Target, a DUF2158 domain-containing protein from Pseudomonas: MRNILKGDVVRLKSGGPLMTVGNLKEQRAILGFAASTFVLCQWFENEHIMEKWFDAAVLQPAGRDAKEKIRL

Starting antibody Fv: VH: EVQLQQSGAELVKPGASVKLSCTASGFTFTLFWFHWVKQRPEKGLEWIGRIRVKNGDTKYDPKFQDKATITADTSSNTAYLQLSSLTSEDTAVYYCAGVYSYRFMYWGQGTTLTVSS VL: DIQMTQSPASLSASVGETVTITCRASGNIDDYVAWYQQKQGKSPQLLVYNAFIEADGVPSRFSGSGSGTQYSLKINSLQPEDFGSYYCQHTYTEPVTFGGGTKLEIK

Predicted complex (target, then binder):
């Protein structure tokens, strides 16, 4: 999934808080390790800003995208 | 479950050669890269080199280029480290590591090599 | 070739303390850094990769940081099972090299 962008809202595939994407870093394939995207995620816990790098593979889109208002 | 089983301890004389083995089970051998790592207590961990099983491609640290030969045998799911012209400096524990990704990295238990007259 | 200089070589700390181990690369390694734990008589085990990402099953008290040529492993609230040796490794280009190691002794 190559479409995570800075400013997107995501969450862990297992659940948890909504997080804002603050940065991305691409890593090239090397030594048997596949190319990977790492995502710096930001969120609040009790008024404290939290920030952590995650592998993009564990994240899912979770934004409040009003474009999906059409009846499904 | 993935397992890497290394061959048993070796006691050899200077000037000889030795071939250490690392046998894999529980995964598709050809998907992996195999790394070899030397450990002497006073020197810590040293990367020797690696082989890409899919195509046999190898790379070595220059320090080991004339000492080590890394091969793999897909019929036996075994990676090998051959060390030539042994000296006391080759006395160490040797580890193999099978790598598909950082989430799929496996280590053998180590093989102790002692080079003594 | 890129060399990794790891410090300290040995460290003694008490259970519950926080410790930091550092590695300096001789050239930019762009966060291609792994950290390993090795307990006495055992093979190395991956703790952190890509400088910041904890490997599966690694307790959250372990964390990596740094950029460019300077990288650190932090262990918060040391536990008895954390004693052993720790190694950094760059994986930026071949040959991939290890730091000299840090022996962590718990008093």
């Amino acid at each position: 999934m190559r479409n995570i962008l800075k400013g997107d809202v995501v969450r862990l595939k297992s659940g948890g808080p909504l997080m804002t994407v603050g940065n991305l870093k691409e890593q090239r394939a090397i030594l048997g390790f596949a190319a990977s995207t790492f995502v710096l995620c930001q969120w609040f816990e009790n008024e404290h800003i939290m920030e952590k790098w995650f592998d993009a593979a564990v994240l899912q889109p979770a934004g409040r995208d009003a474009k999906e208002k059409i009846r499904l | 479950e993935v397992q890497l089983q290394q061959s048993g301890a070796e006691l050899v004389k200077p000037g000889a050669s030795v071939k250490l083995s690392c046998t894999a089970s529980g995964f598709t051998f050809t998907l992996f890269w195999f790394h070899w790592v030397k450990q002497r207590p006073e020197k810590g961990l040293e990367w020797i080199g690696r082989i890409r099983v899919k195509n046999g491609d190898t790379k070595y640290d220059p320090k080991f280029q004339d000492k080590a030969t890394i091969t793999a045998d897909t019929s036996s799911n075994t990676a090998y480290l051959q060390l030539s012209s042994l000296t006391s400096e080759d006395t160490a524990v040797y580890y193999c590591a099978g790598v598909y990704s950082y989430r799929f990295m496996y280590w053998g238990q180590g093989t102790t090599l002692t080079v003594s007259s | 070739d890129i060399q990794m200089t790891q410090s300290p070589a040995s460290l003694s700390a008490s259970v519950g303390e926080t410790v930091t181990i550092t590695c300096r690369a001789s050239g930019n390694i762009d966060d291609y850094v792994a950290w390993y734990q090795q307990k006495q008589g055992k093979s190395p085990q991956l703790l952190v990769y890509n400088a910041f990402i904890e490997a599966d099953g690694v307790p959250s008290r372990f964390s990596g940081s740094g950029s460019g040529t300077q990288y650190s492993l932090k262990i918060n609230s040391l536990q008895p099972e954390d004693f052993g040796s720790y190694y950094c490794q760059h994986t930026y280009t071949e040959p991939v090299t290890f730091g000299g190691g840090t022996k962590l002794e718990i008093k």

The site comprised target strand residues K25, E26, Q27, F38 and K52 to D55, along with loop residues R28, I30, L31, G32 and F33. At the start, the antibody's heavy chain (HC) lay against the hydrophobic L31–F33 stretch, while its light chain (LC) reached from L31 across the strands. Residues are numbered sequentially along each chain, not by an antibody scheme. All structures and binding outcomes here were computed, not measured. The starting Fv served as the first baseline.

The first candidate combined HC R103→N with LC I53→M, and predicted affinity increased. HC 103, in CDR-H3, had no persistent target contact in either form. In CDR-L2, LC I53 had rested on target F38, W53 and F54, and the flexible methionine kept F38 and W53. LC F52 gained packing against target K25 and F38, and LC T91 against target L31. The interface may have settled more snugly, though neither substitution could be credited alone. Both entered the baseline.

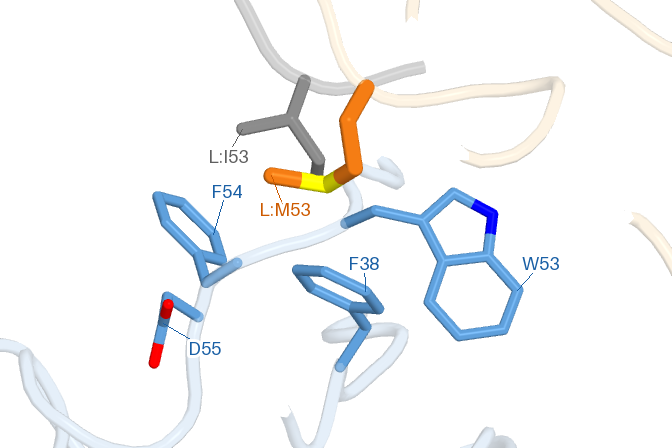
LC I53→M beside target F38, W53, F54 and D55, with the old side chain gray, the new one orange and target residues blue. Each close-up shows one of several predicted models, with close polar atoms joined by dashes; the description keeps to bonds found in a majority of the models.

HC Y102→R was predicted to be very harmful. This CDR-H3 tyrosine had packed against target F33, and with arginine the complex could not be modelled reliably. A charged, flexible side chain was probably a poor replacement for a ring beside phenylalanine.

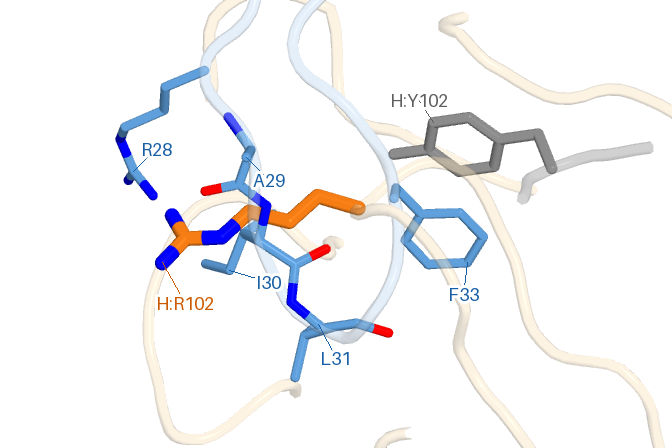
HC Y102→R, overlaid on the baseline pose, near target R28, I30, L31 and F33.

With LC D31→G, predicted affinity fell sharply. The CDR-L1 aspartate had packed against target K25 and formed a salt bridge with it. The variant gave no dependable binding geometry, leaving the cause uncertain, since glycine both removes a side chain and loosens the backbone.

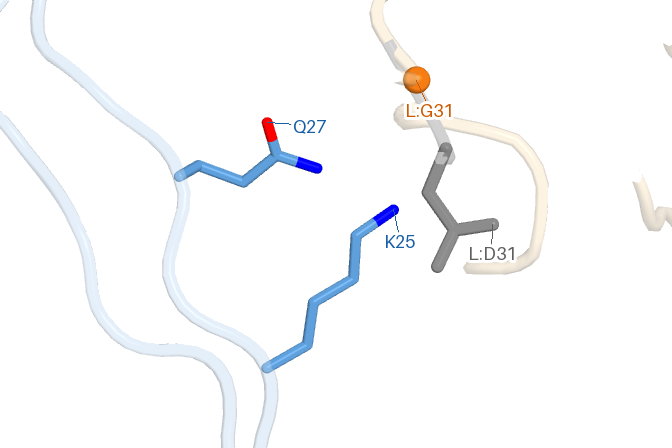
LC D31→G near target K25 and Q27.

LC D31→A was predicted to be harmless. Alanine gave up the salt bridge but still touched target K25. LC Y32 gained a hydrogen bond to target R28, while LC F52 slipped off target K25 and F38. The charge thus looked dispensable, and glycine's penalty more likely reflected flexibility or lost packing. With no gain, the baseline kept aspartate.

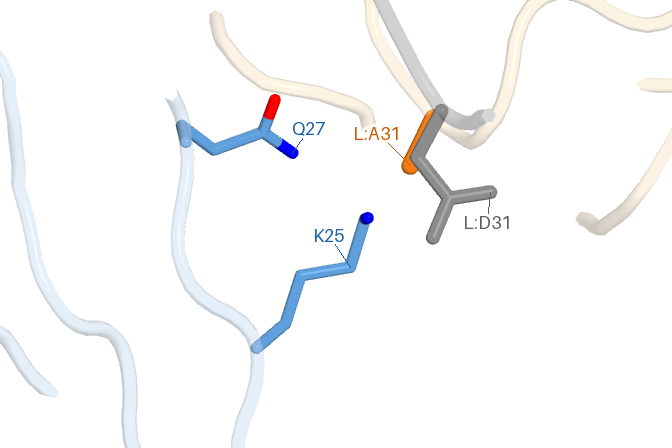
LC D31→A near target K25 and Q27.

Pairing HC V99→G with LC V96→T greatly decreased predicted affinity. HC V99 in CDR-H3 had covered target G32 and F33, and LC V96 in CDR-L3 had met target L31. No trustworthy pose emerged. Glycine may have left a gap against the hydrophobic loop, but this candidate could not separate the two effects.

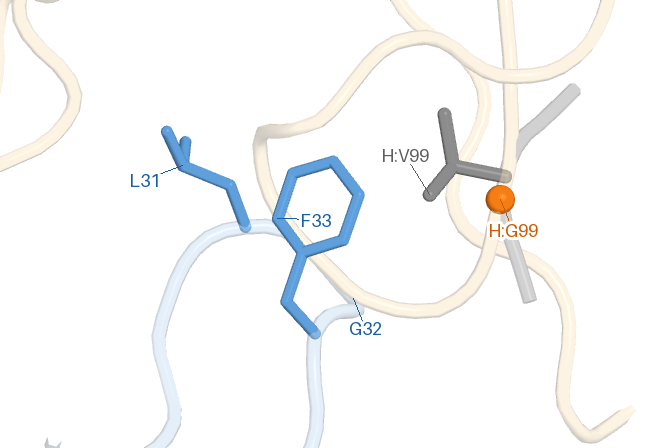
HC V99→G, overlaid on the baseline pose, near target L31, G32 and F33.

HC H35→F together with LC D30→Y was predicted to be harmful. HC H35, in CDR-H1, had packed on target L31 and hydrogen-bonded to its backbone. LC D30, in CDR-L1, had held target K25 through a salt bridge and a backbone hydrogen bond. Phenylalanine lacks histidine's hydrogen-bonding nitrogens and tyrosine lacks aspartate's charge, so either could have been responsible. The variant's placement was too uncertain to say more.

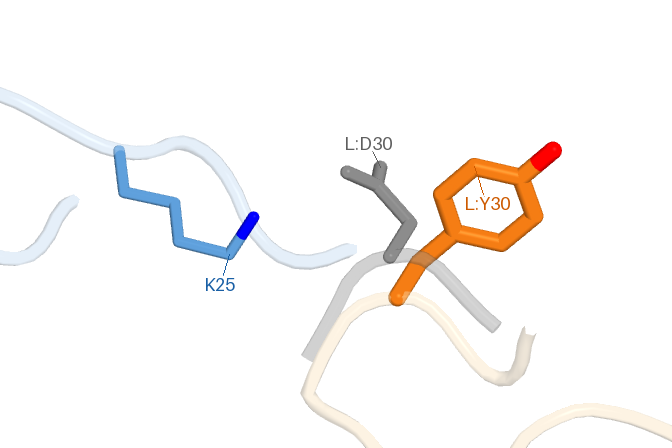
LC D30→Y near target K25.

LC N50→H produced a large increase in predicted affinity. In the baseline, this CDR-L2 asparagine had packed against target Q27 and F38. Histidine kept both and added a hydrogen bond to Q27, although LC Y32 lost its own bond to that glutamine and LC D31 stopped packing on target K25. A flat ring with polar nitrogens plausibly suited a spot between an amide and a phenyl group. The substitution was carried forward.

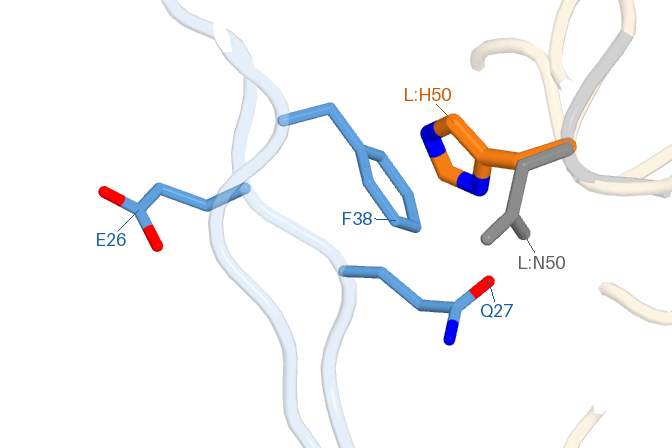
LC N50→H near target E26, Q27 and F38.

Predicted affinity decreased when HC Y102→K was combined with the reversion LC M53→I. Lysine only grazed target F33, where tyrosine had packed. Isoleucine kept target F38 and W53 but lacked the F54 contact that methionine made in this baseline, and LC F52 came away from target F38. Packing thinned on both aromatic patches, so either substitution may have contributed.

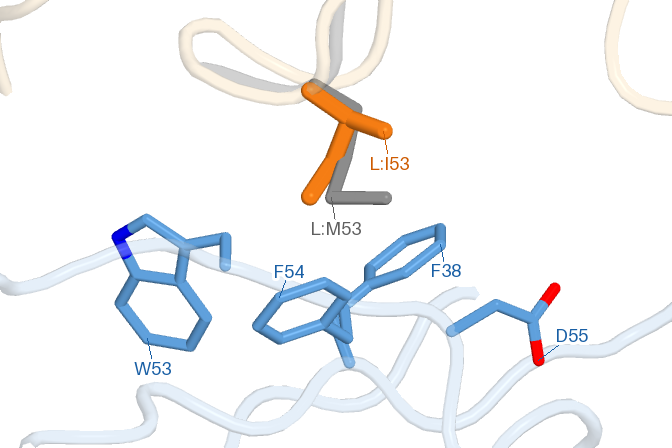
LC M53→I beside target F38, W53, F54 and D55.

HC F104→K left predicted affinity essentially unchanged. Neither side chain at this CDR-H3 position engaged the target consistently, which probably explained why such different chemistry was tolerated. The baseline retained phenylalanine.

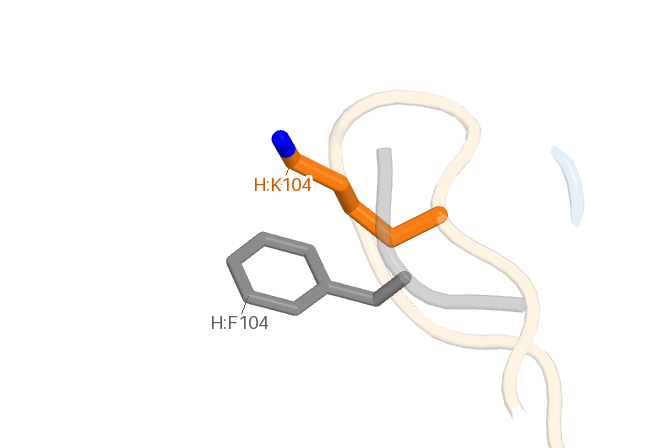
HC F104→K, with no target residue close enough to be drawn.

LC H50→Q was predicted to be harmful. Glutamine preserved the hydrogen bond and packing with target Q27 but no longer reached target F38, and LC F52 lost target K25 and F38. The hydrogen bond alone was apparently insufficient. Both amides at this position had ranked below histidine, suggesting that the ring itself mattered.

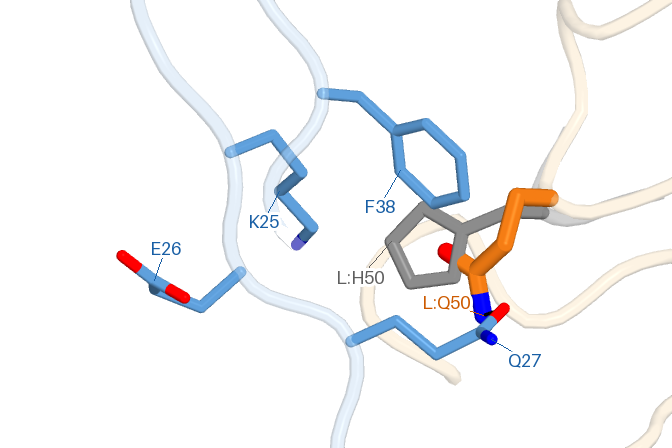
LC H50→Q near target K25, E26, Q27 and F38.

After LC M53→E, predicted affinity dropped steeply. Methionine had lain against target F38, W53 and F54, whereas the glutamate variant yielded no credible arrangement. Burying a carboxylate against aromatic rings would be costly, and nearby target D55 may have added repulsion.

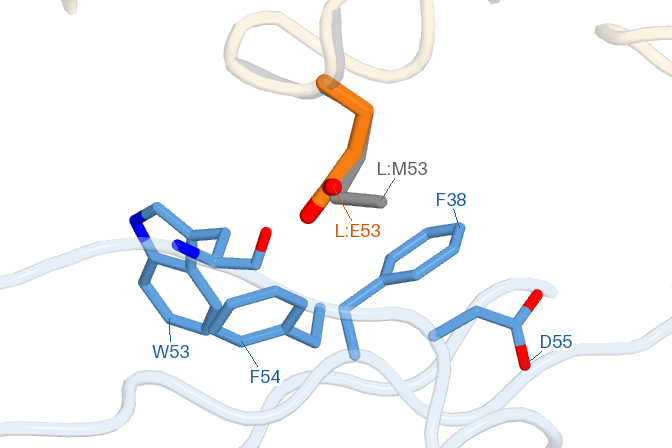
LC M53→E, overlaid on the baseline pose, near target F38, W53, F54 and D55.

The pair HC V99→I and LC Y92→L was predicted to be strongly harmful. Isoleucine still packed on target G32 and F33, and leucine kept the backbone hydrogen bond from CDR-L3 to target R28, so the contacts did not explain the loss. Crowding at HC 99 or removal of the ring at LC 92 were both possible causes.

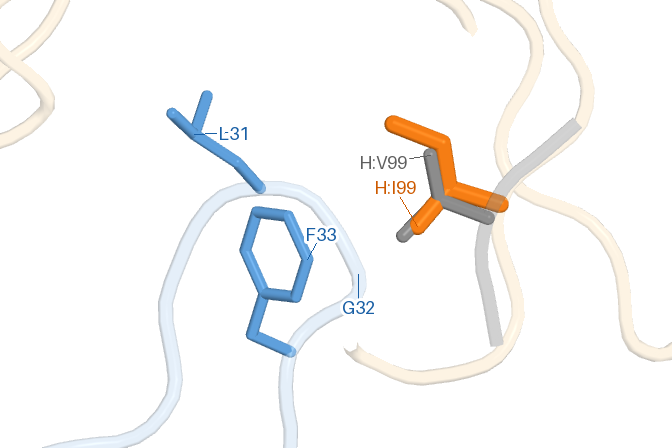
HC V99→I near target L31, G32 and F33.

On its own, LC V96→T was predicted to be helpful. Threonine, close to valine in shape, continued to pack on target L31, and LC Y92 gained packing against target R28. No new hydrogen bond to the target appeared, so a subtle adjustment of CDR-L3 may have been the cause. The result also implicated HC V99→G in the earlier paired loss, although the baseline had changed since. LC T96 was adopted.

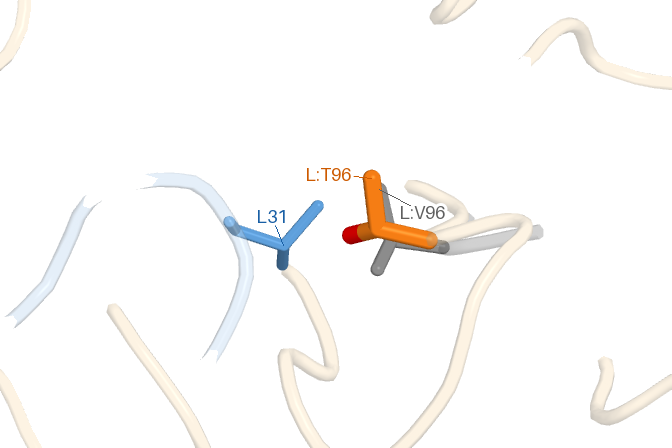
LC V96→T beside target L31.

HC F104→K, applied to this updated baseline, was predicted to be neutral. The position again made no lasting target contact. Elsewhere, LC L46 and Y49 gained packing on target F33, while LC D30 and H50 lost their polar links to target K25. These shifts may have offset each other, and the substitution was not kept.

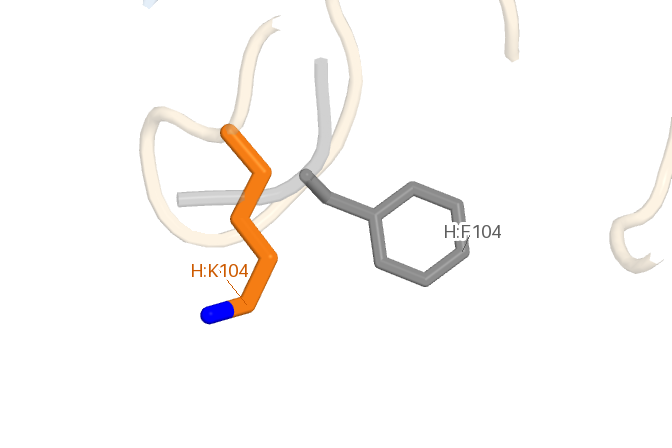
HC F104→K in the updated baseline, with no target residue within drawing range.

Combining HC F104→K with LC T91→R made no appreciable difference to predicted affinity. The lysine just brushed target F33. In CDR-L3, arginine maintained threonine's packing on target L31 and extended to F33, presumably through its long aliphatic stem, but LC Y92 lost its packing on target R28. The extra reach brought no net benefit, and the baseline stood.

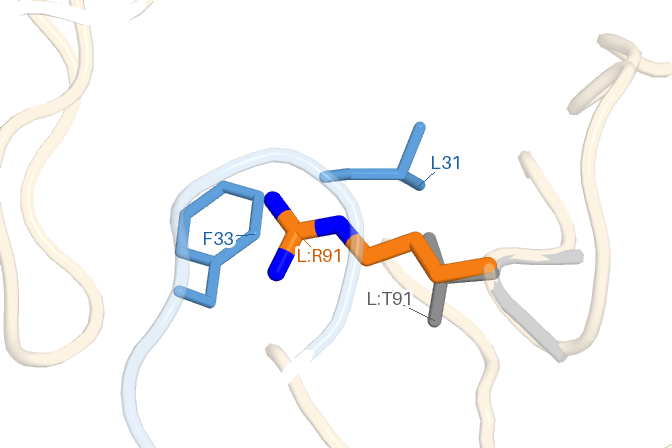
LC T91→R near target L31 and F33.

The best design carried HC R103→N, LC N50→H, LC I53→M and LC V96→T. Its interface was modelled with confidence, and its predicted affinity was far above that of the starting Fv.

Final sequence: VH: EVQLQQSGAELVKPGASVKLSCTASGFTFTLFWFHWVKQRPEKGLEWIGRIRVKNGDTKYDPKFQDKATITADTSSNTAYLQLSSLTSEDTAVYYCAGVYSYNFMYWGQGTTLTVSS VL: DIQMTQSPASLSASVGETVTITCRASGNIDDYVAWYQQKQGKSPQLLVYHAFMEADGVPSRFSGSGSGTQYSLKINSLQPEDFGSYYCQHTYTEPTTFGGGTKLEIK

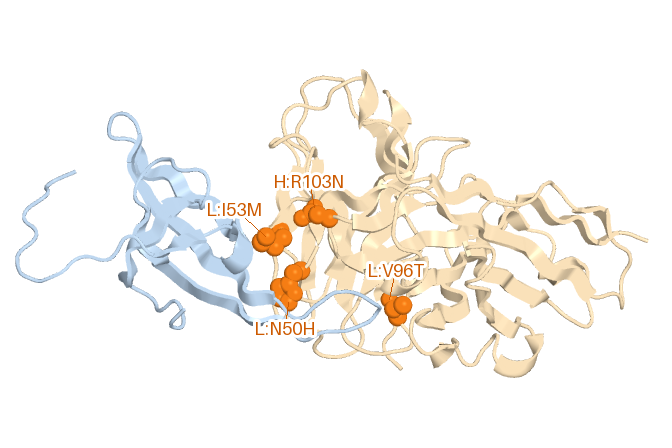
The whole final complex, with the target pale blue, the binder pale orange and side chains that differ from the start as orange spheres.

Overall, the predictions favored a binder that covered both hydrophobic patches on the target and satisfied the polar residues nearby. Target L31, G32 and F33 were enclosed by HC W33, H35, V99, Y102 and M105, with LC T91, E94 and T96 also against L31. Here the preference was for an aromatic ring at HC 102, valine at HC 99 and threonine at LC 96. Target F38, W53 and F54 were met by aromatic and nonpolar side chains at LC Y49, F52 and M53. The clearest single gain came from LC H50, a polar ring that packed on target F38 while hydrogen-bonding to target Q27 and K25. LC Y32 and Y92 held target R28, and the acidic LC D30, D31 and E54 paired with target K25 and K52, although LC D31 could give up its charge.

The predictions disfavored charged residues at HC 102 or LC 53, glycine at LC 31 and amides at LC 50. Replacements at HC 35, HC 99, LC 30 and LC 92 also fared poorly, though each was tried only in a pair. HC 104 tolerated lysine but offered no predicted gain.